Side-chain replacements in a nanobody against a bacterial cytotoxin

The target is a bacterial cytotoxin, or possibly one domain of it: MARRVSAYRFSNTFKKQYQGLPAEIKKSFRTKLALFLEDMDHPSLRIKKIQGTKNRWEGSVTMKYRFTFHVEGDLVVFRAIGTHDILLRESGK

The starting nanobody, numbered sequentially along its chain, is: QWQLVESGGGLVQAGGSLRLSCTASGFALRYKDDGWYRQTAGNEREWVALISAGGSIKYADSVKGRFTISRDNAKNTVYLQMNSLKPEDTAVYYCTAKKNYPREGDDVYYWGQGTPVTVSS

A model of the two together, with the target as the first chain:
């Protein structure tokens, strides 16, 4: 039933954005990452496909902070993290 | 298809010992940064031990002197020997491997499904 994630990498964009986050948001993401690895479809992550894309997905860190990813076979690639503005760069693909 | 599979978890009394194993299939642990993390419910995964690609070993302060990490490249397996166990060591233990690339952004993190350890007082 659970969609376990066993491998991932972070894009350079994600790493840069993550470094700039408040400490409490970094901790929240690490908690969400642990949940994501156990079940990427867990309701609290609010995973949804980004409209207008074939393979880009959004998830929630908090009410205001989001992360995005795509999937390459069995590998998850985390693309961006930040406020809603990160979604503007994902659309249209 | 690749996998990391942990084993060796279980219930043990405080002061006791357990040996965890993690066997990889579909890729080699040789030349990777391999390690162990642990997690209690509702928390982030906590780092426990690392054995680097070059063979350097590091431990979290909370386990130094009690836990020993090792790697057997012929068996494609990494181990965690846990001695003098405390109730505070109760957690799900996860095996990890990180494939390092020269370029930033290419590192891949691999995780097993976890093996539960319960230390009773």
């Amino acid at each position: 039933m659970a969609r376990r994630v066993s491998a991932y990498r972070f894009s350079n964009t994600f790493k840069k954005q993550y470094q700039g986050l408040p400490a409490e948001i970094k901790k929240s993401f690490r908690t969400k990452l642990a949940l994501f690895l156990e079940d990427m479809d867990h309701p609290s992550l609010r995973i949804k496909k980004i409209q207008g894309t074939k393979n880009r997905w959004e998830g929630s860190v908090t009410m205001k902070y989001r992360f995005t990813f795509h999937v390459e076979g069995d590998l998850v690639v985390f693309r961006a993290i930040g406020t809603h503005d990160i979604l503007l760069r994902e659309s249209g693909k | 298809q690749w996998q990391l599979v942990e084993s060796g978890g279980g219930l043990v009394q405080a002061g006791g010992s357990l040996r965890l194993s993690c066997t990889a299939s579909g890729f080699a642990l040789r030349y990777k940064d391999d390690g162990w993390y642990r997690q209690t419910a509702g928390n982030e995964r906590e780092w426990v031990a690392l054995i680097s690609a070059g063979g350097s070993i590091k431990y979290a302060d909370s386990v130094k002197g009690r836990f020993t990490i090792s790697r057997d490249n012929a068996k494609n397996t990494v181990y965690l020997q846990m001695n003098s166990l405390k109730p505070e060591d109760t957690a799900v233990y996860y095996c990890t491997a990180k494939k390092n690339y020269p370029r930033e952004g290419d590192d891949v993190y691999y995780w097993g499904q976890g093996t539960p350890v319960t230390v009773s007082s």

Every structure and outcome here reflects a computed view of the interface, and none comes from a laboratory measurement.

The first variant carries Glu104→Phe/Tyr109→Leu in the binder's CDR3 loop, and predicted binding goes down. In the starting design, Glu104 rests against target Lys15, while Tyr109 pairs its backbone with that of target Tyr8 and packs against target Tyr8 and Phe10. The variant has no reliable pose, so its contacts are unknown, and neither replacement can be singled out.

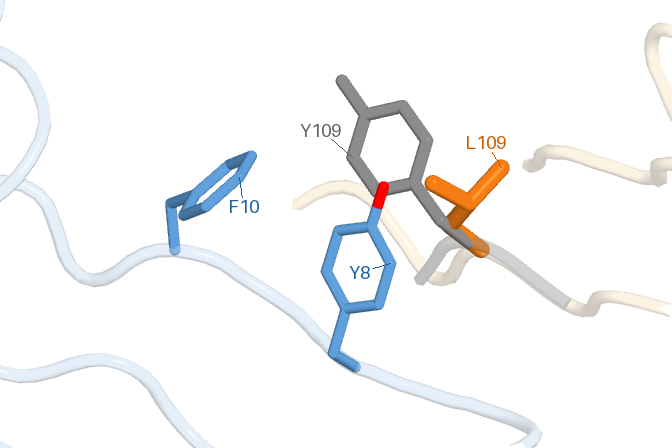
Tyr109→Leu is laid onto the earlier design's pose, with the old side chain gray, the new one orange, and target Tyr8 and Phe10 blue. Each close-up shows one of several predicted models, with close polar atoms joined by dashes; a bond that most other predictions lack is treated as absent in the text.

Provided Val108→Met/Tyr110→Leu is present, the binder's hold is expected to loosen. Both original residues lie against target strands, Val108 on Arg9 and Leu75, and Tyr110 on Ala7. The new side chains are hydrophobic but differently shaped and may fit less well, although the pose is too uncertain to show this.

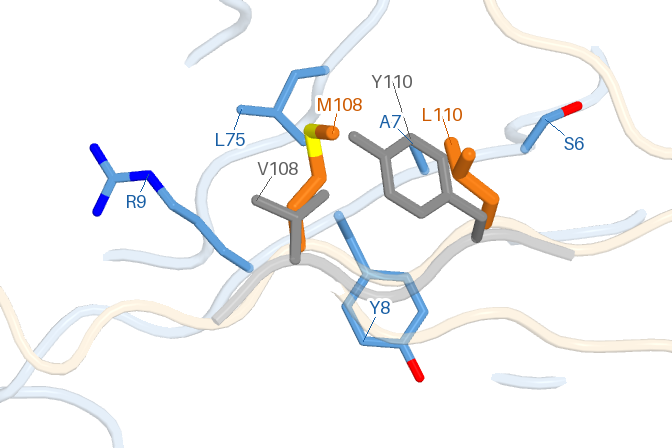
Val108→Met/Tyr110→Leu is laid onto the earlier design's pose beside target Ser6, Ala7, Tyr8, Arg9 and Leu75.

When Tyr109→Leu is introduced alone, the predicted complex is weaker and cannot be placed with confidence. Leucine is thus enough to do harm without any change at binder position 104. It may be a poor match for the surface that the tyrosine covers on target Tyr8 and Phe10.

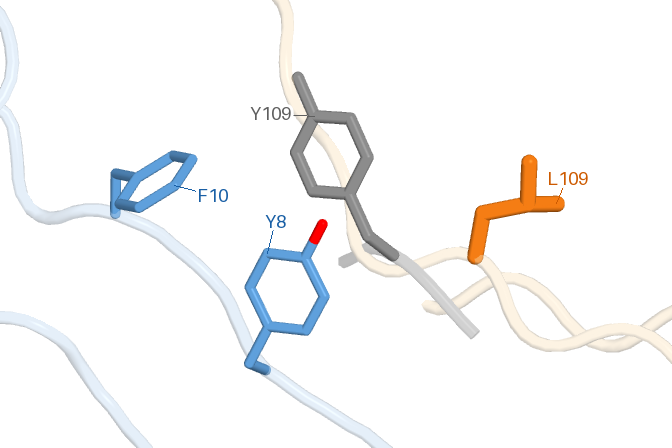
Tyr109→Leu is shown with target Tyr8 and Phe10.

With Glu104→Asp/Gly105→Asp, predicted binding goes down. The first replacement shortens the side chain that reaches target Lys15. The second removes a glycine whose backbone hydrogen-bonds to target Arg9. Either lost reach or a more constrained loop could be responsible, but no dependable pose emerges to distinguish them.

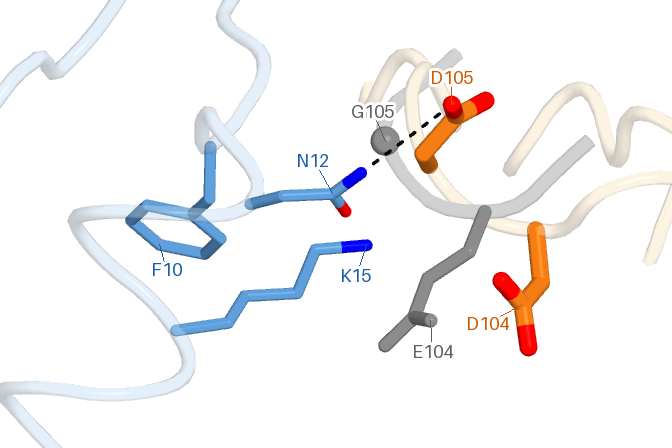
Glu104→Asp/Gly105→Asp is shown with target Phe10, Asn12 and Lys15.

Provided Tyr109→Ile is present, the binder's modelled grip stays about the same. Isoleucine keeps the backbone hydrogen bond and packing with target Tyr8 but gives up target Phe10. Nearby, binder Gly105 gains a backbone hydrogen bond to target Lys15 as Glu104 leaves that residue, and binder Asp106 forms a salt bridge with target Arg9. Gains may offset losses, and the starting design remains the best design so far.

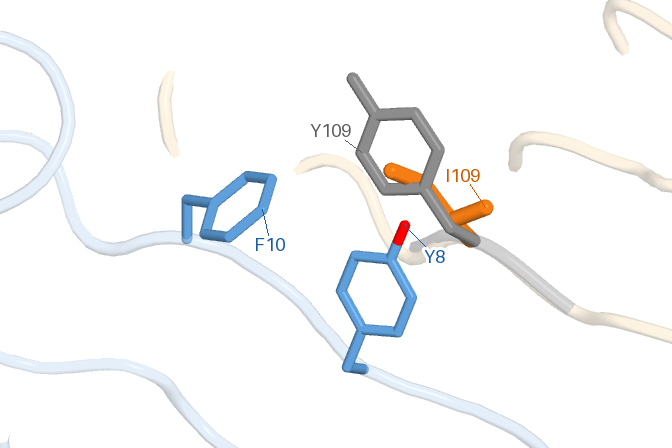
Tyr109→Ile appears beside target Tyr8 and Phe10.

When Val108→Tyr is introduced, the computed complex is weaker. The compact valine sits against target Arg9 and Leu75, where a large aromatic ring may be hard to accommodate. Crowding is only an inference, since the variant's placement is uncertain.

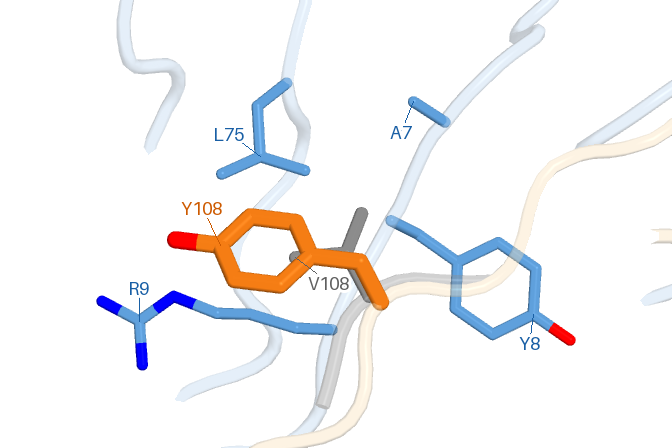
Val108→Tyr is shown with target Ala7, Tyr8, Arg9 and Leu75.

With Asn100→Thr/Asp106→Tyr, predicted binding goes up, and this becomes the best design so far. Binder position 100 has no lasting contact with the target before or after. Asp106 only grazes target Arg9, whereas Tyr106 packs against it, and binder Glu104 loses its contact with target Lys15. An aromatic ring suits arginine's flat, charged end, which makes the tyrosine a plausible contributor, but the two replacements are not tested separately.

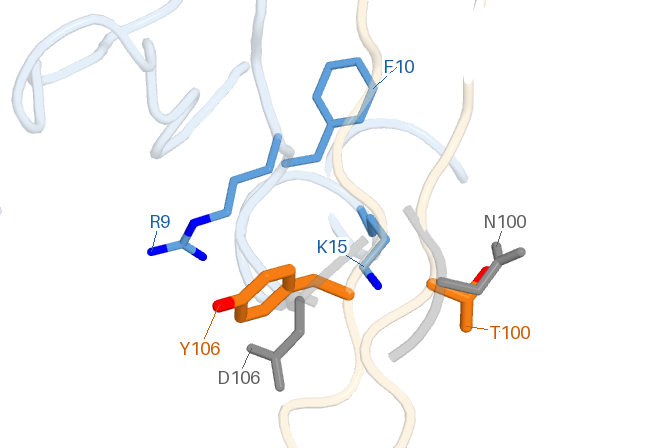
Asn100→Thr/Asp106→Tyr is shown with target Arg9, Phe10 and Lys15.

Provided Tyr106→Arg/Tyr109→Phe is added to that design, the hold is predicted to stay about level, and the pair is not kept. Phe109 preserves the backbone bond to target Tyr8 and the packing on target Tyr8 and Phe10, suggesting that the hydroxyl is dispensable. Arg106 still lies against target Arg9 but brings two positive charges together. A new salt bridge from binder Arg45 to target Glu38 may compensate.

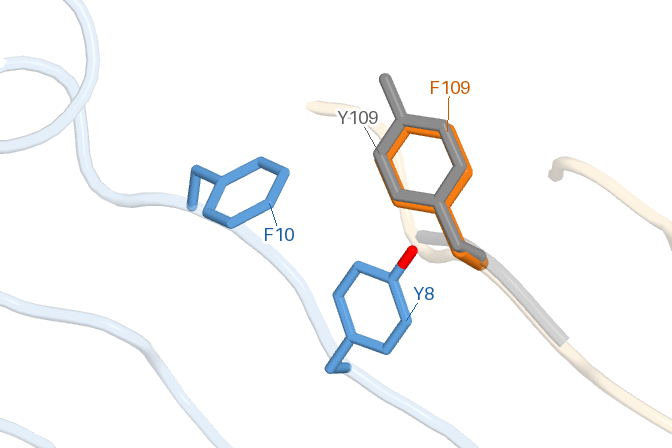
Tyr109→Phe appears beside target Tyr8 and Phe10.

When Lys32→Ala is introduced in CDR1, the predicted complex is tighter, and the replacement is carried forward. Neither residue touches the target consistently. Elsewhere, binder Tyr94 loses its hydrogen bond to target Glu38, and binder Val108 no longer packs against target Arg9. These contacts do not explain the improvement.

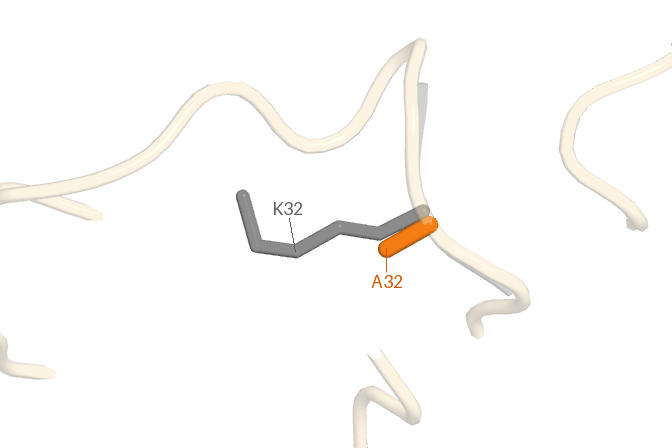
Lys32→Ala is shown with no target residue near enough to draw.

With Gly105→Thr/Tyr109→Val, predicted binding stays roughly put, and the best design so far is unchanged. Threonine merely brushes target Asn12, as the glycine now does. Valine behaves like the earlier isoleucine, keeping the backbone bond and packing at target Tyr8 while losing target Phe10. Both residues branch at the beta carbon and favor an extended backbone, which may explain why they are tolerated at a strand-pairing position where leucine is not.

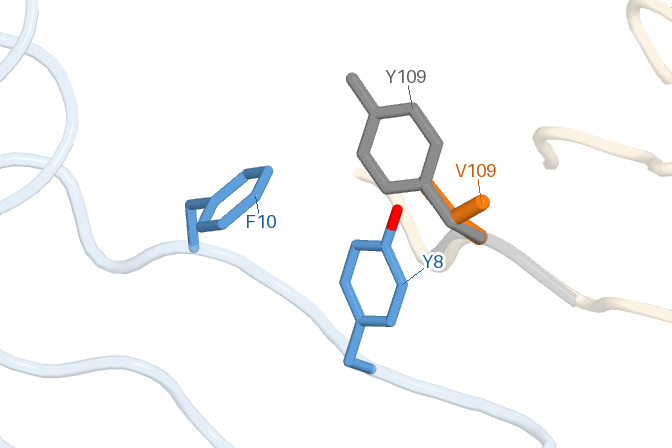
Tyr109→Val is shown with target Tyr8 and Phe10.

Provided Tyr106→Ile/Tyr110→Phe is present, the binder's hold is expected to loosen. Ile106 still meets target Arg9, and Phe110 still meets target Ala7. The binder's framework even adds packing, Trp2 with target Asp74 and Arg45 with target Ala34. The contacts alone do not account for the decline, though losing the ring beside Arg9 may matter.

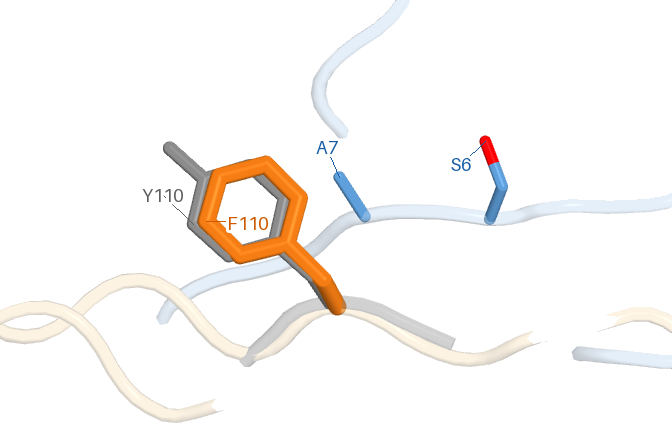
Tyr110→Phe appears beside target Ser6 and Ala7.

When Tyr106→Gln/Tyr109→Leu is introduced, the modelled complex is far weaker. Gln106 packs against target Arg9 and hydrogen-bonds to it, and binder Val108 regains contact there. Leu109 keeps its backbone bond and packing with target Tyr8 but loses target Phe10, while binder Trp111 comes away from target Leu37. The result agrees with leucine's earlier showing, although glutamine may share the cost despite its new hydrogen bond.

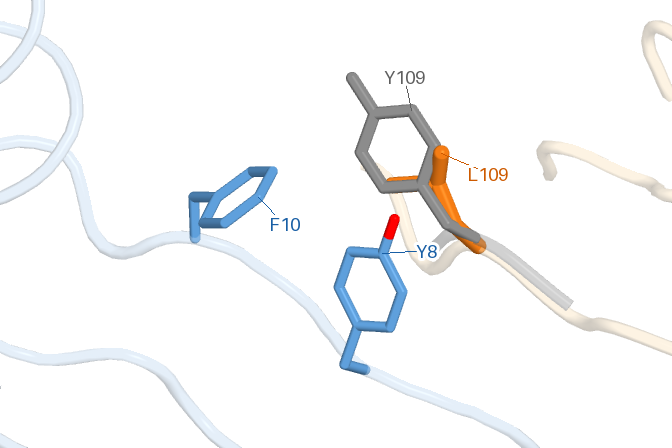
Tyr109→Leu is drawn with target Tyr8 and Phe10.

With Tyr106→Lys alone, predicted binding falls sharply. Lysine still lies against target Arg9, as binder Val108 again does, but it puts a positive charge next to that arginine. Repulsion is probably only part of the explanation, since the variant containing Arg106 holds level. Arginine has a flat group that can stack much as a ring does, whereas lysine brings the charge without that surface.

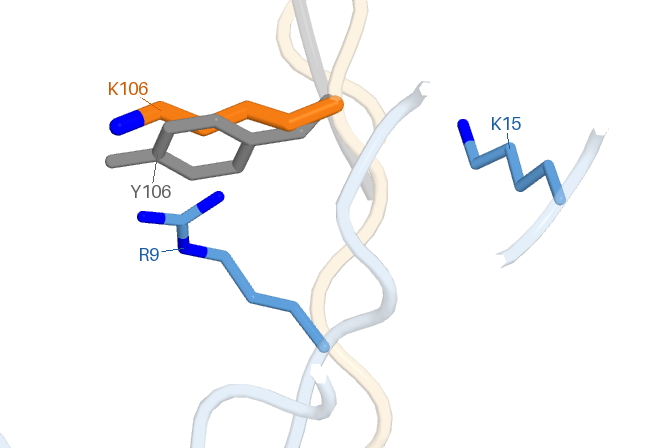
Tyr106→Lys is shown with target Arg9 and Lys15.

Provided Val108→Tyr/Tyr109→Ser is present, the hold is predicted to loosen greatly, and no trustworthy pose remains. In the best design so far, Val108 only skims target Ala7, Tyr8, Arg9 and Leu75. Tyrosine there is already unfavorable in the starting design, and serine at 109 offers little surface to target Tyr8 and Phe10, so the two penalties may add.

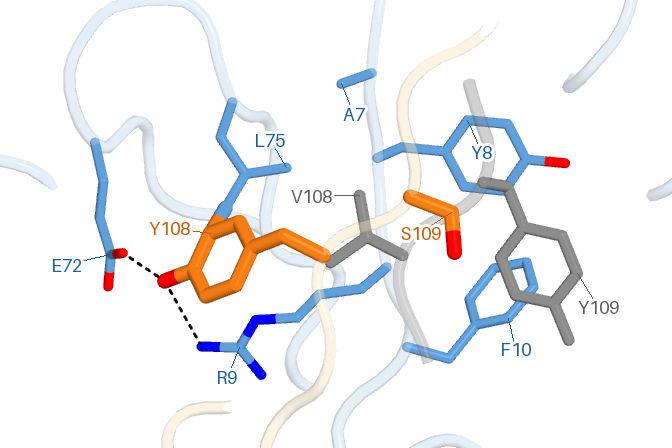
Val108→Tyr/Tyr109→Ser is shown with target Ala7, Tyr8, Arg9, Phe10, Glu72 and Leu75.

When Tyr31→Asp/Tyr110→Met is introduced, the computed complex is tighter, and both replacements join the best design so far. Binder position 31, in CDR1, makes no stable contact in either form. Met110 lightly touches target Ser6 and Ala7, where the tyrosine packs against Ala7, and binder Trp2 loses its contact with target Ser6. The contacts offer no clear reason for the gain. Like Lys32→Ala, the aspartate makes CDR1 less positive, which might suit a target rich in lysine and arginine, but its effect is not isolated.

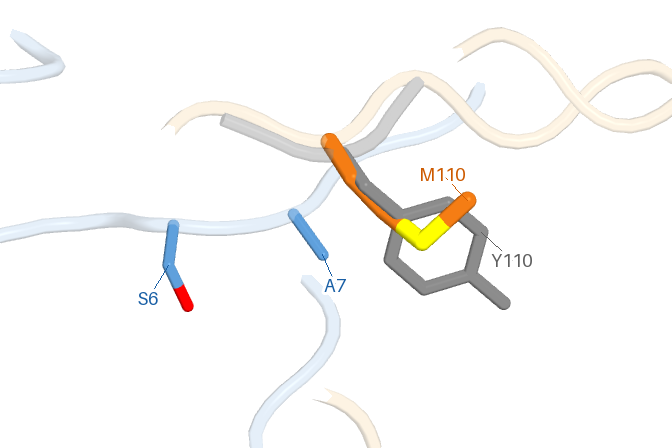
Tyr110→Met appears beside target Ser6 and Ala7.

With Gly105→Glu/Val108→Ala, predicted binding drops steeply, and the binder's position becomes uncertain. Beforehand, Gly105 only grazes target Asn12 and Lys15, and Val108 sits lightly against target Ala7, Tyr8, Arg9 and Leu75. So large a loss from such faint contacts suggests that one or both residues help shape the loop.

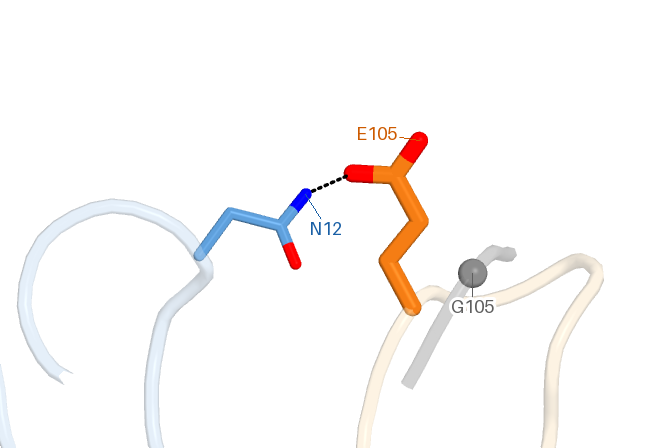
Gly105→Glu is shown with target Asn12.

The best design overall carries Tyr31→Asp/Lys32→Ala/Asn100→Thr/Asp106→Tyr/Tyr110→Met. It is predicted to bind far better than the start, and its interface is modelled with confidence.

Its sequence is: QWQLVESGGGLVQAGGSLRLSCTASGFALRDADDGWYRQTAGNEREWVALISAGGSIKYADSVKGRFTISRDNAKNTVYLQMNSLKPEDTAVYYCTAKKTYPREGYDVYMWGQGTPVTVSS

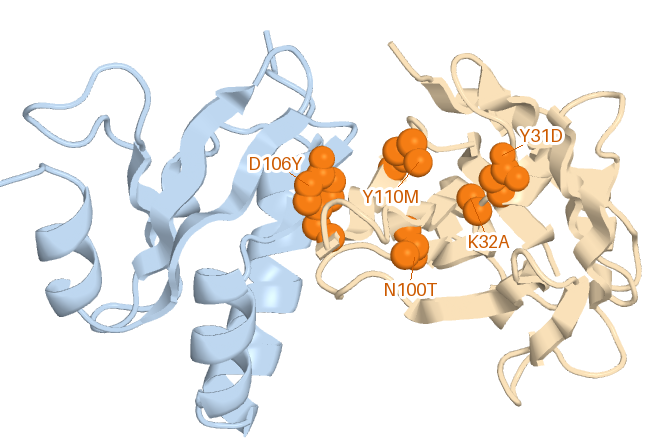
The whole final complex shows the target in pale blue, the binder in pale orange, and the side chains that differ from the start as orange spheres.

Against this target, the predictions favor a binder that pairs its backbone with target Ser6 and Tyr8, through Trp111 and Tyr109 respectively. Trp111 also hydrogen-bonds to target Tyr8 and rests on target Leu37. Other framework residues meet the target's helical surface with complementary chemistry: Glu44 forms a salt bridge with target Arg30, Arg45 packs against target Leu37 and pairs with target Glu38, and Tyr94 hydrogen-bonds to that same glutamate. Binder Trp2 covers target Ala7 and Leu75, and binder Gln113 lies against target Arg4. None of these framework positions is varied, so their importance is inferred from contacts alone.

In the binder's CDR3, the predictions favor tyrosine at 106 against target Arg9, and an aromatic residue at 109 to reach both target Tyr8 and Phe10, with isoleucine or valine tolerated. They favor keeping valine at 108, and glycine or perhaps threonine at 105. Alanine at 32 helps by itself, while Thr100, Met110 and Asp31 are supported only as members of pairs. The clearest things to avoid are lysine at 106, tyrosine at 108 and leucine at 109. Acidic residues at 105 and serine at 109 also warrant caution, though they appear only alongside other replacements.